# Mutational analysis of a nanobody against a DUF4177 protein

A loop leucine, flanked by valine and isoleucine, marks the binding site on the target, a DUF4177 domain-containing protein from Chloroflexota. The site also takes in several strands and arginines. The binder is a 126-residue nanobody. Every structure and every statement about binding here comes from computation rather than measurement.

Target sequence: MAATRWLYATVDFIREKAQVTVLMPNGDHRVTAVESEDEAFTVIAQMGSEGWELTGAEQQVRTRVLIEATYTDFRRLWFKKPIDG

Starting nanobody: QVQLVESGGGLVQAGGSLRLSCAVSGRLSSDDVLGWFRQAPGKEREFVAGIDLDDGKTYVADSAKGRFTISRDNAKNSVYLQMDSLKPEDTALYYCAAEILVWDYDIGDWVDILYWGQGTQVTVSS

Predicted complex (target, then binder):
């Protein structure tokens, strides 16, 4: 029996914007911009319907350049999906 | 592309008031930051006030606290700086600035870009 193989993806929230990165088995990746948080939630729901499983989350702190303020404005959600054989 | 056009500068007596306006053309989102900087002759450009469009939180430099107020008009895509109790040391060229999150297709990431206006002169006489 072959071991389960996985596709991986992230959904990053950057302030009110987001992006989806899908890691391809050939070592490439595809990145798609998401213009709003509401759209990102819709994308996540669709990912779930397509078999993606949420596996982790992380946050990062960023500094706004114009006002030199530090605040949490980055979250990354990790997903995996089995590769259909 | 975003363009910033300042207006409202001029000559005013010490103790007086002035209201600067910054008209923003182009697309803004609620997660952008707008602000005001100033530069007096022989000095570096310095932060005066800023507003985070996401939550409306304002930031005012210590030298301007209690005297200057930043506000926005969402309907007109404009930001204002109300300057009260003006002092001769407030004399400077005042710049509107924007920090905008823009998608960079080449690197595949959201990046912050700074945009600057051309400035409006404020002169406070004794």
């Amino acid at each position: 029996m072959a071991a389960t193989r996985w596709l991986y993806a992230t959904v990053d929230f950057i302030r009110e914007k987001a992006q989806v990165t899908v890691l391809m088995p050939n070592g490439d990746h595809r990145v798609t911009a998401v213009e709003s948080e509401d759209e990102a939630f819709t994308v996540i729901a669709q990912m779930g319907s397509e078999g993606w499983e949420l596996t982790g989350a992380e946050q990062q702190v960023r500094t706004r350049v114009l006002i030199e303020a530090t605040y949490t404005d980055f979250r990354r959600l990790w997903f995996k999906k089995p590769i259909d054989g | 592309q975003v363009q910033l056009v300042e207006s409202g500068g001029g000559l005013v007596q010490a103790g007086g008031s002035l209201r600067l306006s910054c008209a923003v053309s182009g697309r803004l989102s609620s997660d952008d930051v707008l602000g005001w900087f100033r530069q007096a002759p022989g000095k570096e450009r310095e932060f005066v006030a800023g507003i985070d469009l996401d939550d409306g939180k304002t930031y005012v430099a210590d030298s301007a606290k209690g005297r200057f107020t930043i506000s926005r008009d969402n309907a007109k895509n404009s930001v204002y700086l109300q300057m009260d109790s003006l002092k001769p040391e407030d004399t400077a060229l005042y710049y509107c600035a924007a920090e905008i999150l823009v998608w960079d297709y080449d690197i595949g990431d959201w990046v912050d870009i700074l945009y600057w206006g051309q400035g409006t002169q404020v002169t406070v006489s004794s």

Numbering is sequential along each chain, not by an antibody scheme, and residues belong to the binder unless assigned to the target. At the start, Val33, Phe37 and Leu114 gather around target Leu66, Glu99 pairs with target Arg64, and CDR3 lays Trp103 and Trp110 across the strands. Each design is compared with its parent, the best design so far.

## Design 1

The Asp54Tyr, Gly108Leu, Leu114Phe variant's predicted grip on the target is tighter than before. In CDR2, Asp54 sits near the like charge of target Glu16, whereas Tyr54 hydrogen-bonds to it and rests against target Arg15. In CDR3, Leu108 reaches target His29 and makes a backbone hydrogen bond to target Arg76, while Phe114 covers target Val65 as well as Leu66. Less repulsion and more buried surface may both contribute. This design becomes the parent.

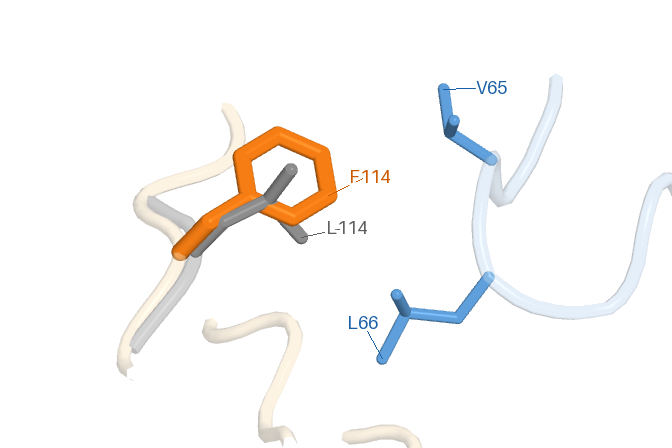
Leu114Phe beside target Val65 and Leu66, with the old binder laid onto the new pose, the old side chain gray, the new one orange and target residues blue. The close-ups each come from a single predicted structure, whose polar contacts are dashed; the text counts only contacts that most of the models share.

## Design 2

Predicted affinity for Ser30Gln, Gly50Trp and Leu108Asp is severely compromised. No reliable pose emerges, so the new contacts are unknown. Tryptophan may not fit where Gly50 lies near target Ile67, and aspartate is probably a poor substitute for leucine against target His29. The parent stands.

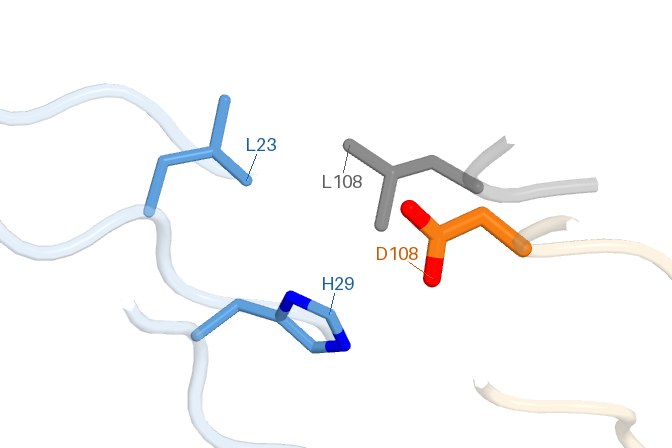
Leu108Asp with target Leu23 and His29.

## Design 3

The Asp31Asn, Val33Gln, Tyr105Asp variant gains predicted affinity. In CDR1, Val33 offers the target loop only nonpolar contact; Gln33 gives up target Leu66 but hydrogen-bonds to target Thr70 and the backbone of target Ile67. An amide plausibly suits these polar groups. Asn31 adds contact with target Ile14, while Asp105 keeps a backbone bond to target His29 without the tyrosine's packing. All three mutations are carried forward.

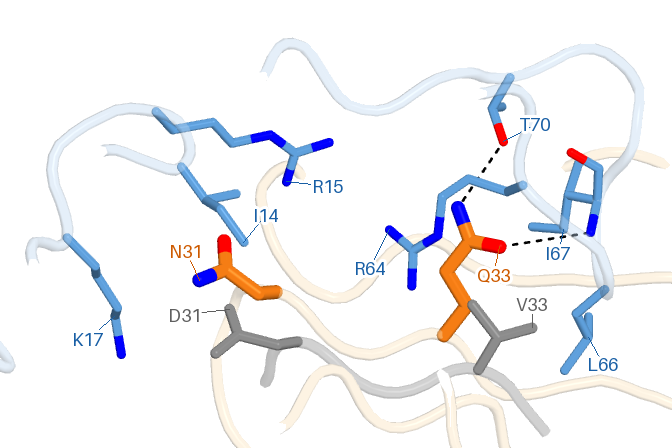
Val33Gln and Asp31Asn with target residues including Ile14, Arg64, Ile67 and Thr70.

## Design 4

Introducing Leu28Ile, Tyr59Phe and Leu101Thr lowers predicted affinity. Position 28 makes no lasting contact in either form. Phe59 retains target Ile67 but loses target Thr70, and the shorter Thr101 retains target Ile14 but loses target Arg64. Gln33 also loses its hydrogen bonds, suggesting a weaker hold on the loop. The mutations are dropped.

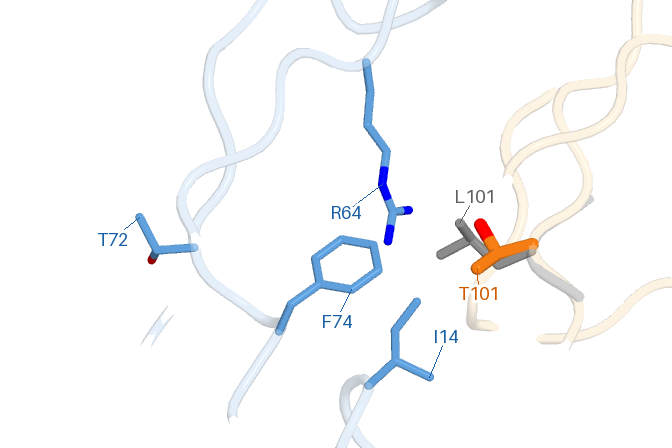
Leu101Thr with target Ile14, Arg64, Thr72 and Phe74.

## Design 5

The Asp32Arg, Ile51Thr, Tyr54Leu variant's modelled grip is looser than the parent's. Local contacts change little: Arg32 stays off the target, Thr51 still grazes target Ile67, and Leu54 still meets target Arg15. The cost may be indirect, since Asn31 and Gln33 lose hydrogen bonds to the target loop, although CDR3 gains salt bridges. The parent is kept.

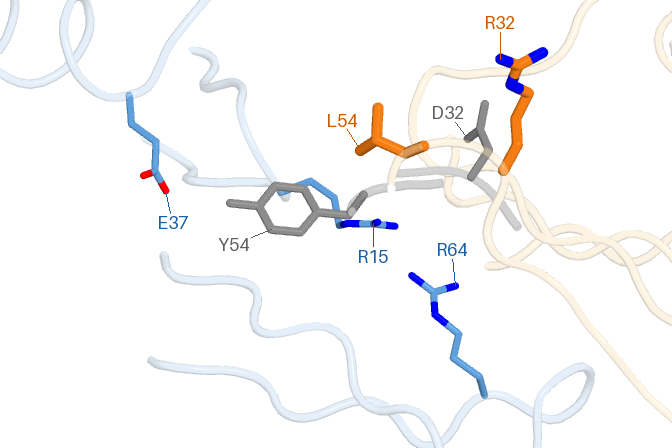
Asp32Arg and Tyr54Leu with target Arg15, Glu37 and Arg64.

## Design 6

Computed affinity for Tyr54Ile, Glu99Ser and Leu101Asn is severely compromised, and the binder cannot be placed with confidence. In the parent, Glu99 forms a salt bridge with target Arg64 and hydrogen-bonds to the backbone of target Val65 and Leu66. Serine is uncharged and probably too short for that role, while Asn101 puts a polar group where leucine meets target Ile14. Nothing is carried forward.

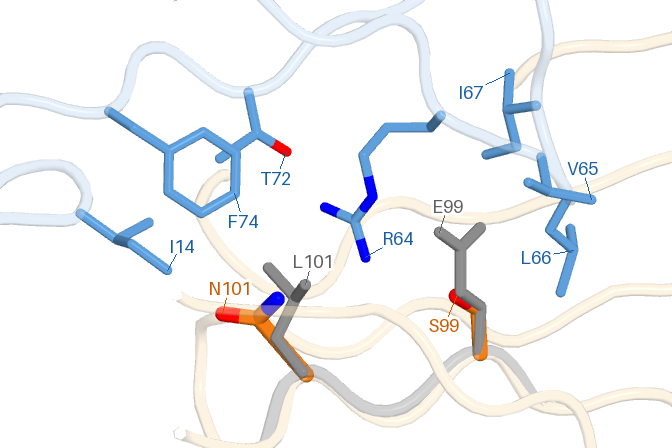
Glu99Ser and Leu101Asn, laid onto the earlier pose, with target residues including Ile14, Arg64, Val65 and Leu66.

## Design 7

The Gly50Trp, Trp103Gln variant loses much of its predicted affinity and has no dependable pose. Gln103 removes a broad ring that lies against target Asp12 and Gln19. Trp50 again accompanies a large loss, consistent with crowding near target Leu66 and Ile67, though neither mutation is isolated. The parent is unchanged.

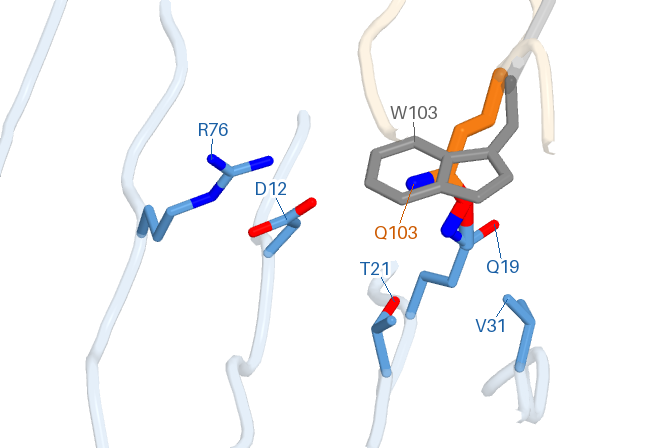
Trp103Gln with target Asp12, Gln19, Thr21, Val31 and Arg76.

## Design 8

Introducing Tyr54Ser and Asp109Glu raises predicted affinity. In CDR3, Asp109 pairs only with target Arg62, whereas the longer Glu109 also reaches target Arg76. Nearby, Trp110 gains a hydrogen bond to target Asp12. Ser54 gives up the packing against target Arg15, so the tyrosine appears dispensable. Glutamate's reach is a plausible explanation, but the mutations are assessed together, and both enter the new parent.

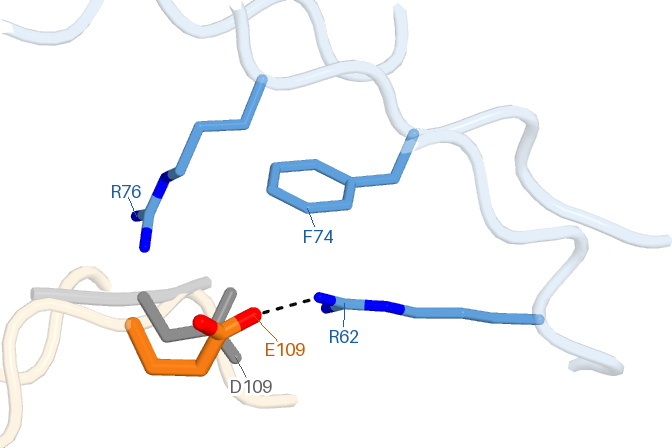
Asp109Glu with target Arg62, Phe74 and Arg76.

## Design 9

The Ser30Lys, Gly35Ser, Gly50Lys variant's predicted grip is far looser than before. Lys30 loses serine's hydrogen bond to target Glu16, and Ser35 makes no stable contact. Lys50 touches target Ile67 but brings positive charge near target Arg64. The pose shifts, perhaps through repulsion and crowding, and Gln33 loses its bond to the target backbone. The parent stands.

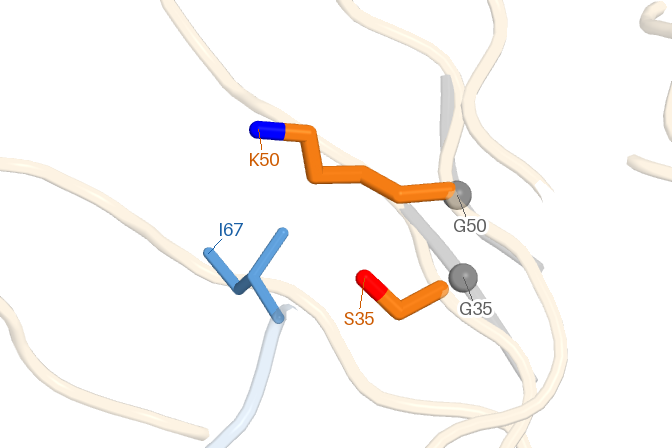
Gly50Lys and Gly35Ser with target Ile67, the old binder laid onto the new pose.

## Design 10

Expected affinity for Asn31Gln, Gly35Ile and Trp103Tyr is greatly compromised. Gln31 engages target Ile14, and Ile35 presses against target Val65 and Leu66, while the smaller Tyr103 loses target Val31. Phe37 no longer meets target Leu66, and Gln33 loses its hydrogen bonds. Filling the space beside Gly35 may therefore unseat the target loop. The design is set aside.

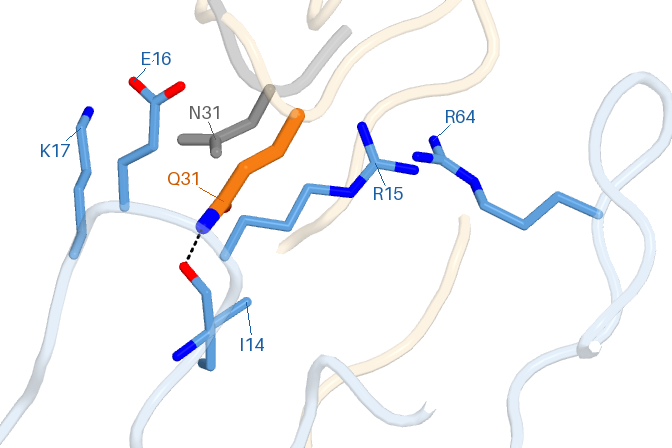
Asn31Gln with target Ile14, Arg15, Glu16, Lys17 and Arg64.

## Design 11

The Leu34Gly, Tyr59Gly, Phe114Lys variant loses predicted affinity sharply. Tyr59 covers target Ile67, Ala69 and Thr70, and Phe114 covers target Val65 and Leu66; their replacements hardly reach the loop. Uncovering this largely nonpolar surface is a likely cost. Position 34 has little contact either way, though glycine could loosen the nanobody's core. The parent is kept.

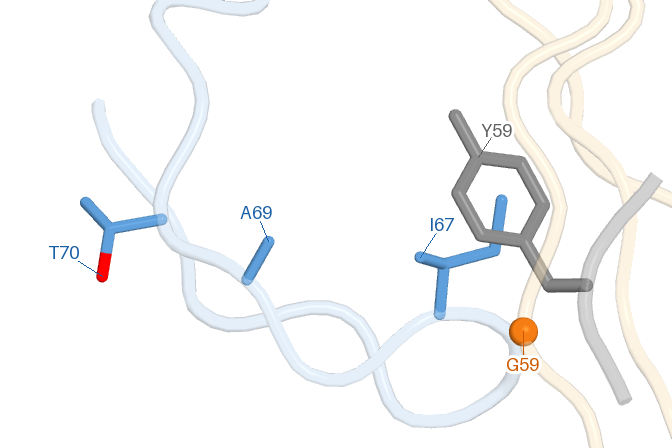
Tyr59Gly with target Ile67, Ala69 and Thr70.

## Design 12

Introducing Asn31Tyr, Asp32Glu and Asp105Glu lowers computed affinity. Tyr31 lies against target Arg15 and Lys17 but lacks Asn31's backbone hydrogen bonds to target Arg15 and Arg64. Glu32 makes no persistent contact, and Glu105 keeps the bond to target His29 without the packing. The new aromatic contact apparently does not repay these losses, and the mutations are dropped.

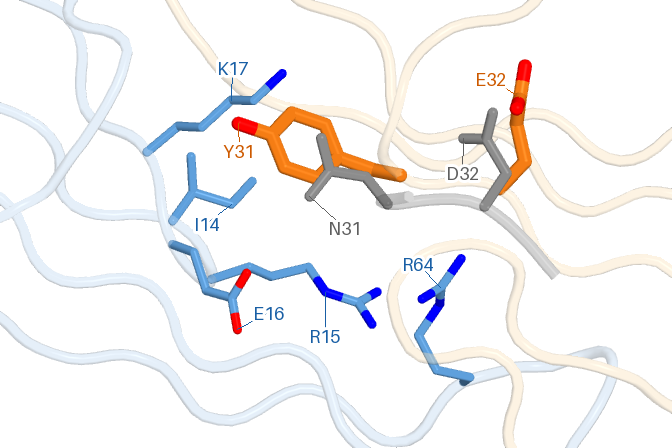
Asn31Tyr and Asp32Glu with target residues including Arg15, Lys17 and Arg64.

## Design 13

The Asp32Tyr, Leu108Ala variant's modelled grip is much looser than before, and its pose is uncertain. Alanine probably cannot match leucine's reach to target His29. Asp32 only skims target Arg64, so its contacts do not explain any cost of replacing it. The parent remains.

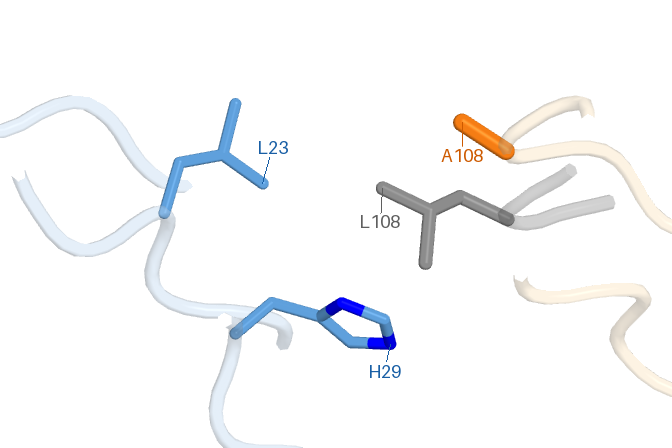
Leu108Ala with target Leu23 and His29.

## Design 14

Predicted affinity for Ser30Val, Gly50Gln and Ile51Lys is heavily compromised. Val30 has no hydroxyl to offer target Glu16, and Lys51 makes no lasting contact. Gln50 meets target Leu66 and Ile67, while Gln33 loses its hold on target Ile67 and Thr70. Even a neutral side chain at position 50 may thus compete for space. Nothing is carried forward.

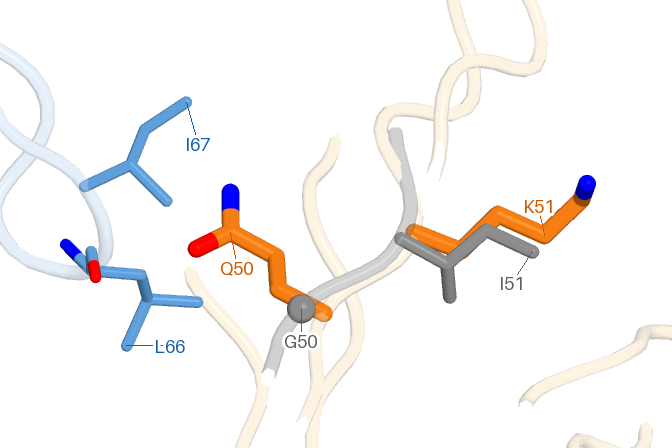
Gly50Gln and Ile51Lys with target Leu66 and Ile67.

## Design 15

The Ser30Gln, Ser54Gly, Tyr59Glu variant loses a great deal of predicted affinity. Gln30 trades the bond to target Glu16 for a backbone bond to target Arg15, and position 54 stays marginal. Glu59 keeps target Ile67 and bonds to the backbone of target Glu68, but leaves target Ala69 and Thr70. Gln33 also loses its bond to that threonine, suggesting that the tyrosine helps seat the loop. The parent stands.

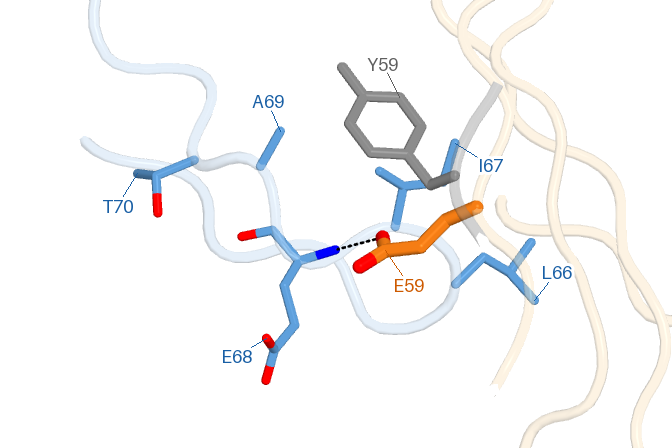
Tyr59Glu with target Leu66 through Thr70.

## Design 16

Introducing Ser54Arg and Asp112Tyr lowers expected affinity. Tyr112 turns a marginal position into contacts with target Arg64 and Thr72, but Arg54 lies against the like charge of target Arg15. Asp105 and Leu108 also disengage from target His29. Repulsion and lost CDR3 contacts may outweigh the gain, and the parent is retained.

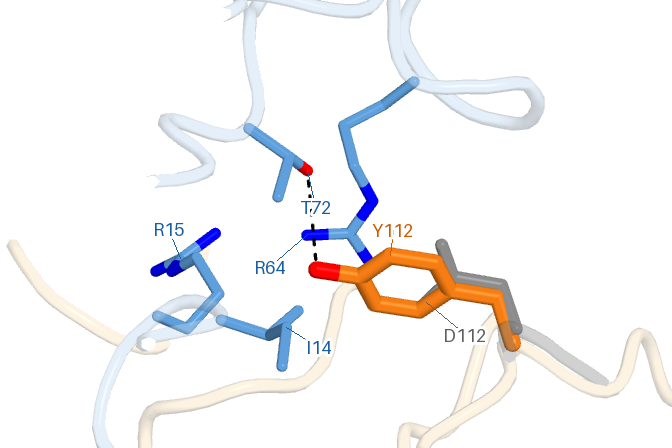
Asp112Tyr with target Ile14, Arg15, Arg64 and Thr72, the old binder laid onto the new pose.

## Design 17

The Leu34Met, Glu109Asp, Trp110Tyr variant's predicted grip is looser than before. Met34 remains peripheral. Asp109 keeps target Arg62 but loses target Arg76, again suggesting that length matters here. Tyr110 preserves packing against target Ile14 and Phe74, but hydrogen-bonds to target Gln19 instead of target Asp12 and no longer covers that glutamine. The mutations are dropped.

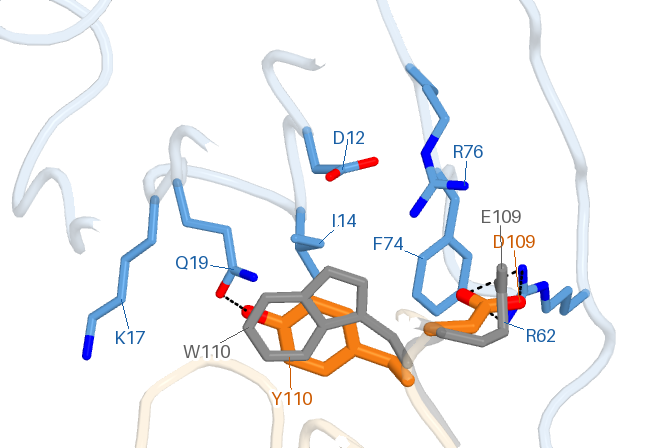
Trp110Tyr and Glu109Asp with target residues including Asp12, Gln19, Arg62 and Arg76.

## Design 18

Computed affinity for Ala97Ser, Ala98Arg and Asp105Gly is severely compromised. Gly105 loses aspartate's hydrogen bond and packing with target His29. Positions 97 and 98 only brush target Leu66 before and after, so contacts explain the drop only partly; arginine may disturb the base of CDR3. The parent is unchanged.

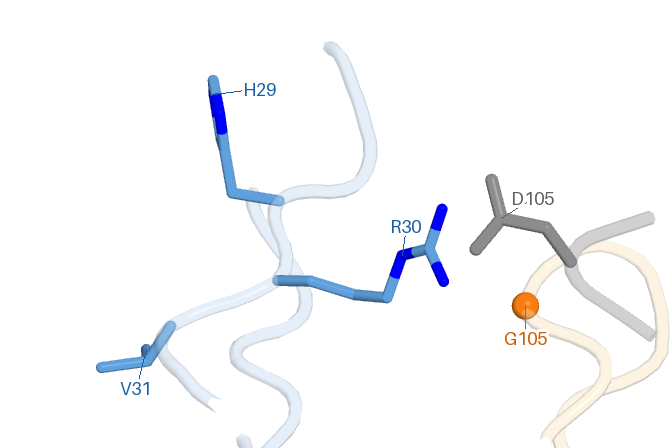
Asp105Gly with target His29, Arg30 and Val31.

## Design 19

The Gln33Trp, Phe114Ile variant loses much of its predicted affinity. Trp33 lies against target Arg64, Leu66 and Ile67 but lacks glutamine's hydrogen bonds. Ile114 still meets target Val65 and Leu66. Elsewhere, Tyr59 loses target Thr70 and Glu99 loses packing with target Leu66, which may reflect crowding by the large ring. The parent is kept.

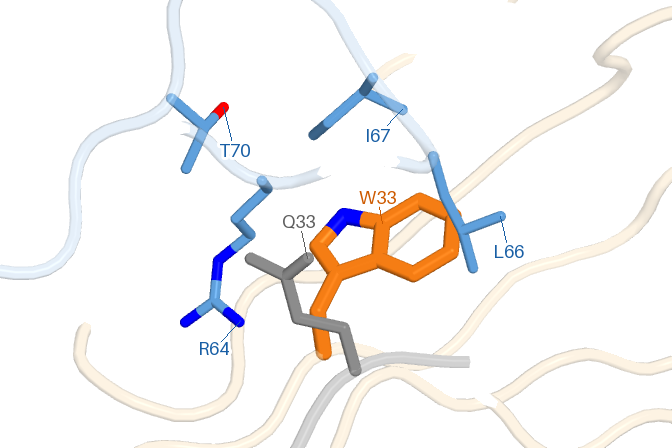
Gln33Trp with target Arg64, Leu66, Ile67 and Thr70.

## Final design and target preferences

Design 8 is the best overall, with a confidently modelled interface and far better predicted binding than the start. It carries Asp31Asn, Val33Gln, Asp54Ser, Tyr105Asp, Gly108Leu, Asp109Glu and Leu114Phe.

Final sequence: QVQLVESGGGLVQAGGSLRLSCAVSGRLSSNDQLGWFRQAPGKEREFVAGIDLSDGKTYVADSAKGRFTISRDNAKNSVYLQMDSLKPEDTALYYCAAEILVWDDDILEWVDIFYWGQGTQVTVSS

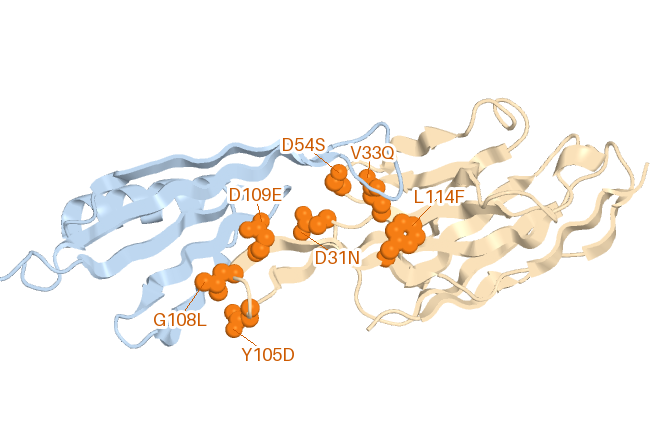
The final complex, with the target pale blue, the binder pale orange and side chains that differ from the start as orange spheres.

Because mutations always come in groups, preferences at single positions are inferences. Around the target loop from Arg64 to Thr70, the predictions favor aromatic cover from Phe37, Phe47, Tyr59 and Phe114. They also favor polar partners for the loop's backbone: the amide of Gln33 and the carboxylate of Glu99, which also pairs with target Arg64.

Along the strands, they favor nonpolar bulk at Leu101, Trp103, Leu108 and Trp110, a short polar Asp105 beside target His29, and an acid at 109 long enough to span target Arg62 and Arg76. Compact, polar Ser30 and Asn31 suit the region of target Arg15 and Glu16, while a small neutral residue suffices at 54.

The predictions disfavor positive charge beside the target's arginines, stripping aromatic cover from the loop, and replacing Asp32, although contacts do not explain the last. They also favor leaving Gly35 and Gly50 alone: every design that enlarges either has much weaker predicted binding, probably because the target loop needs that room.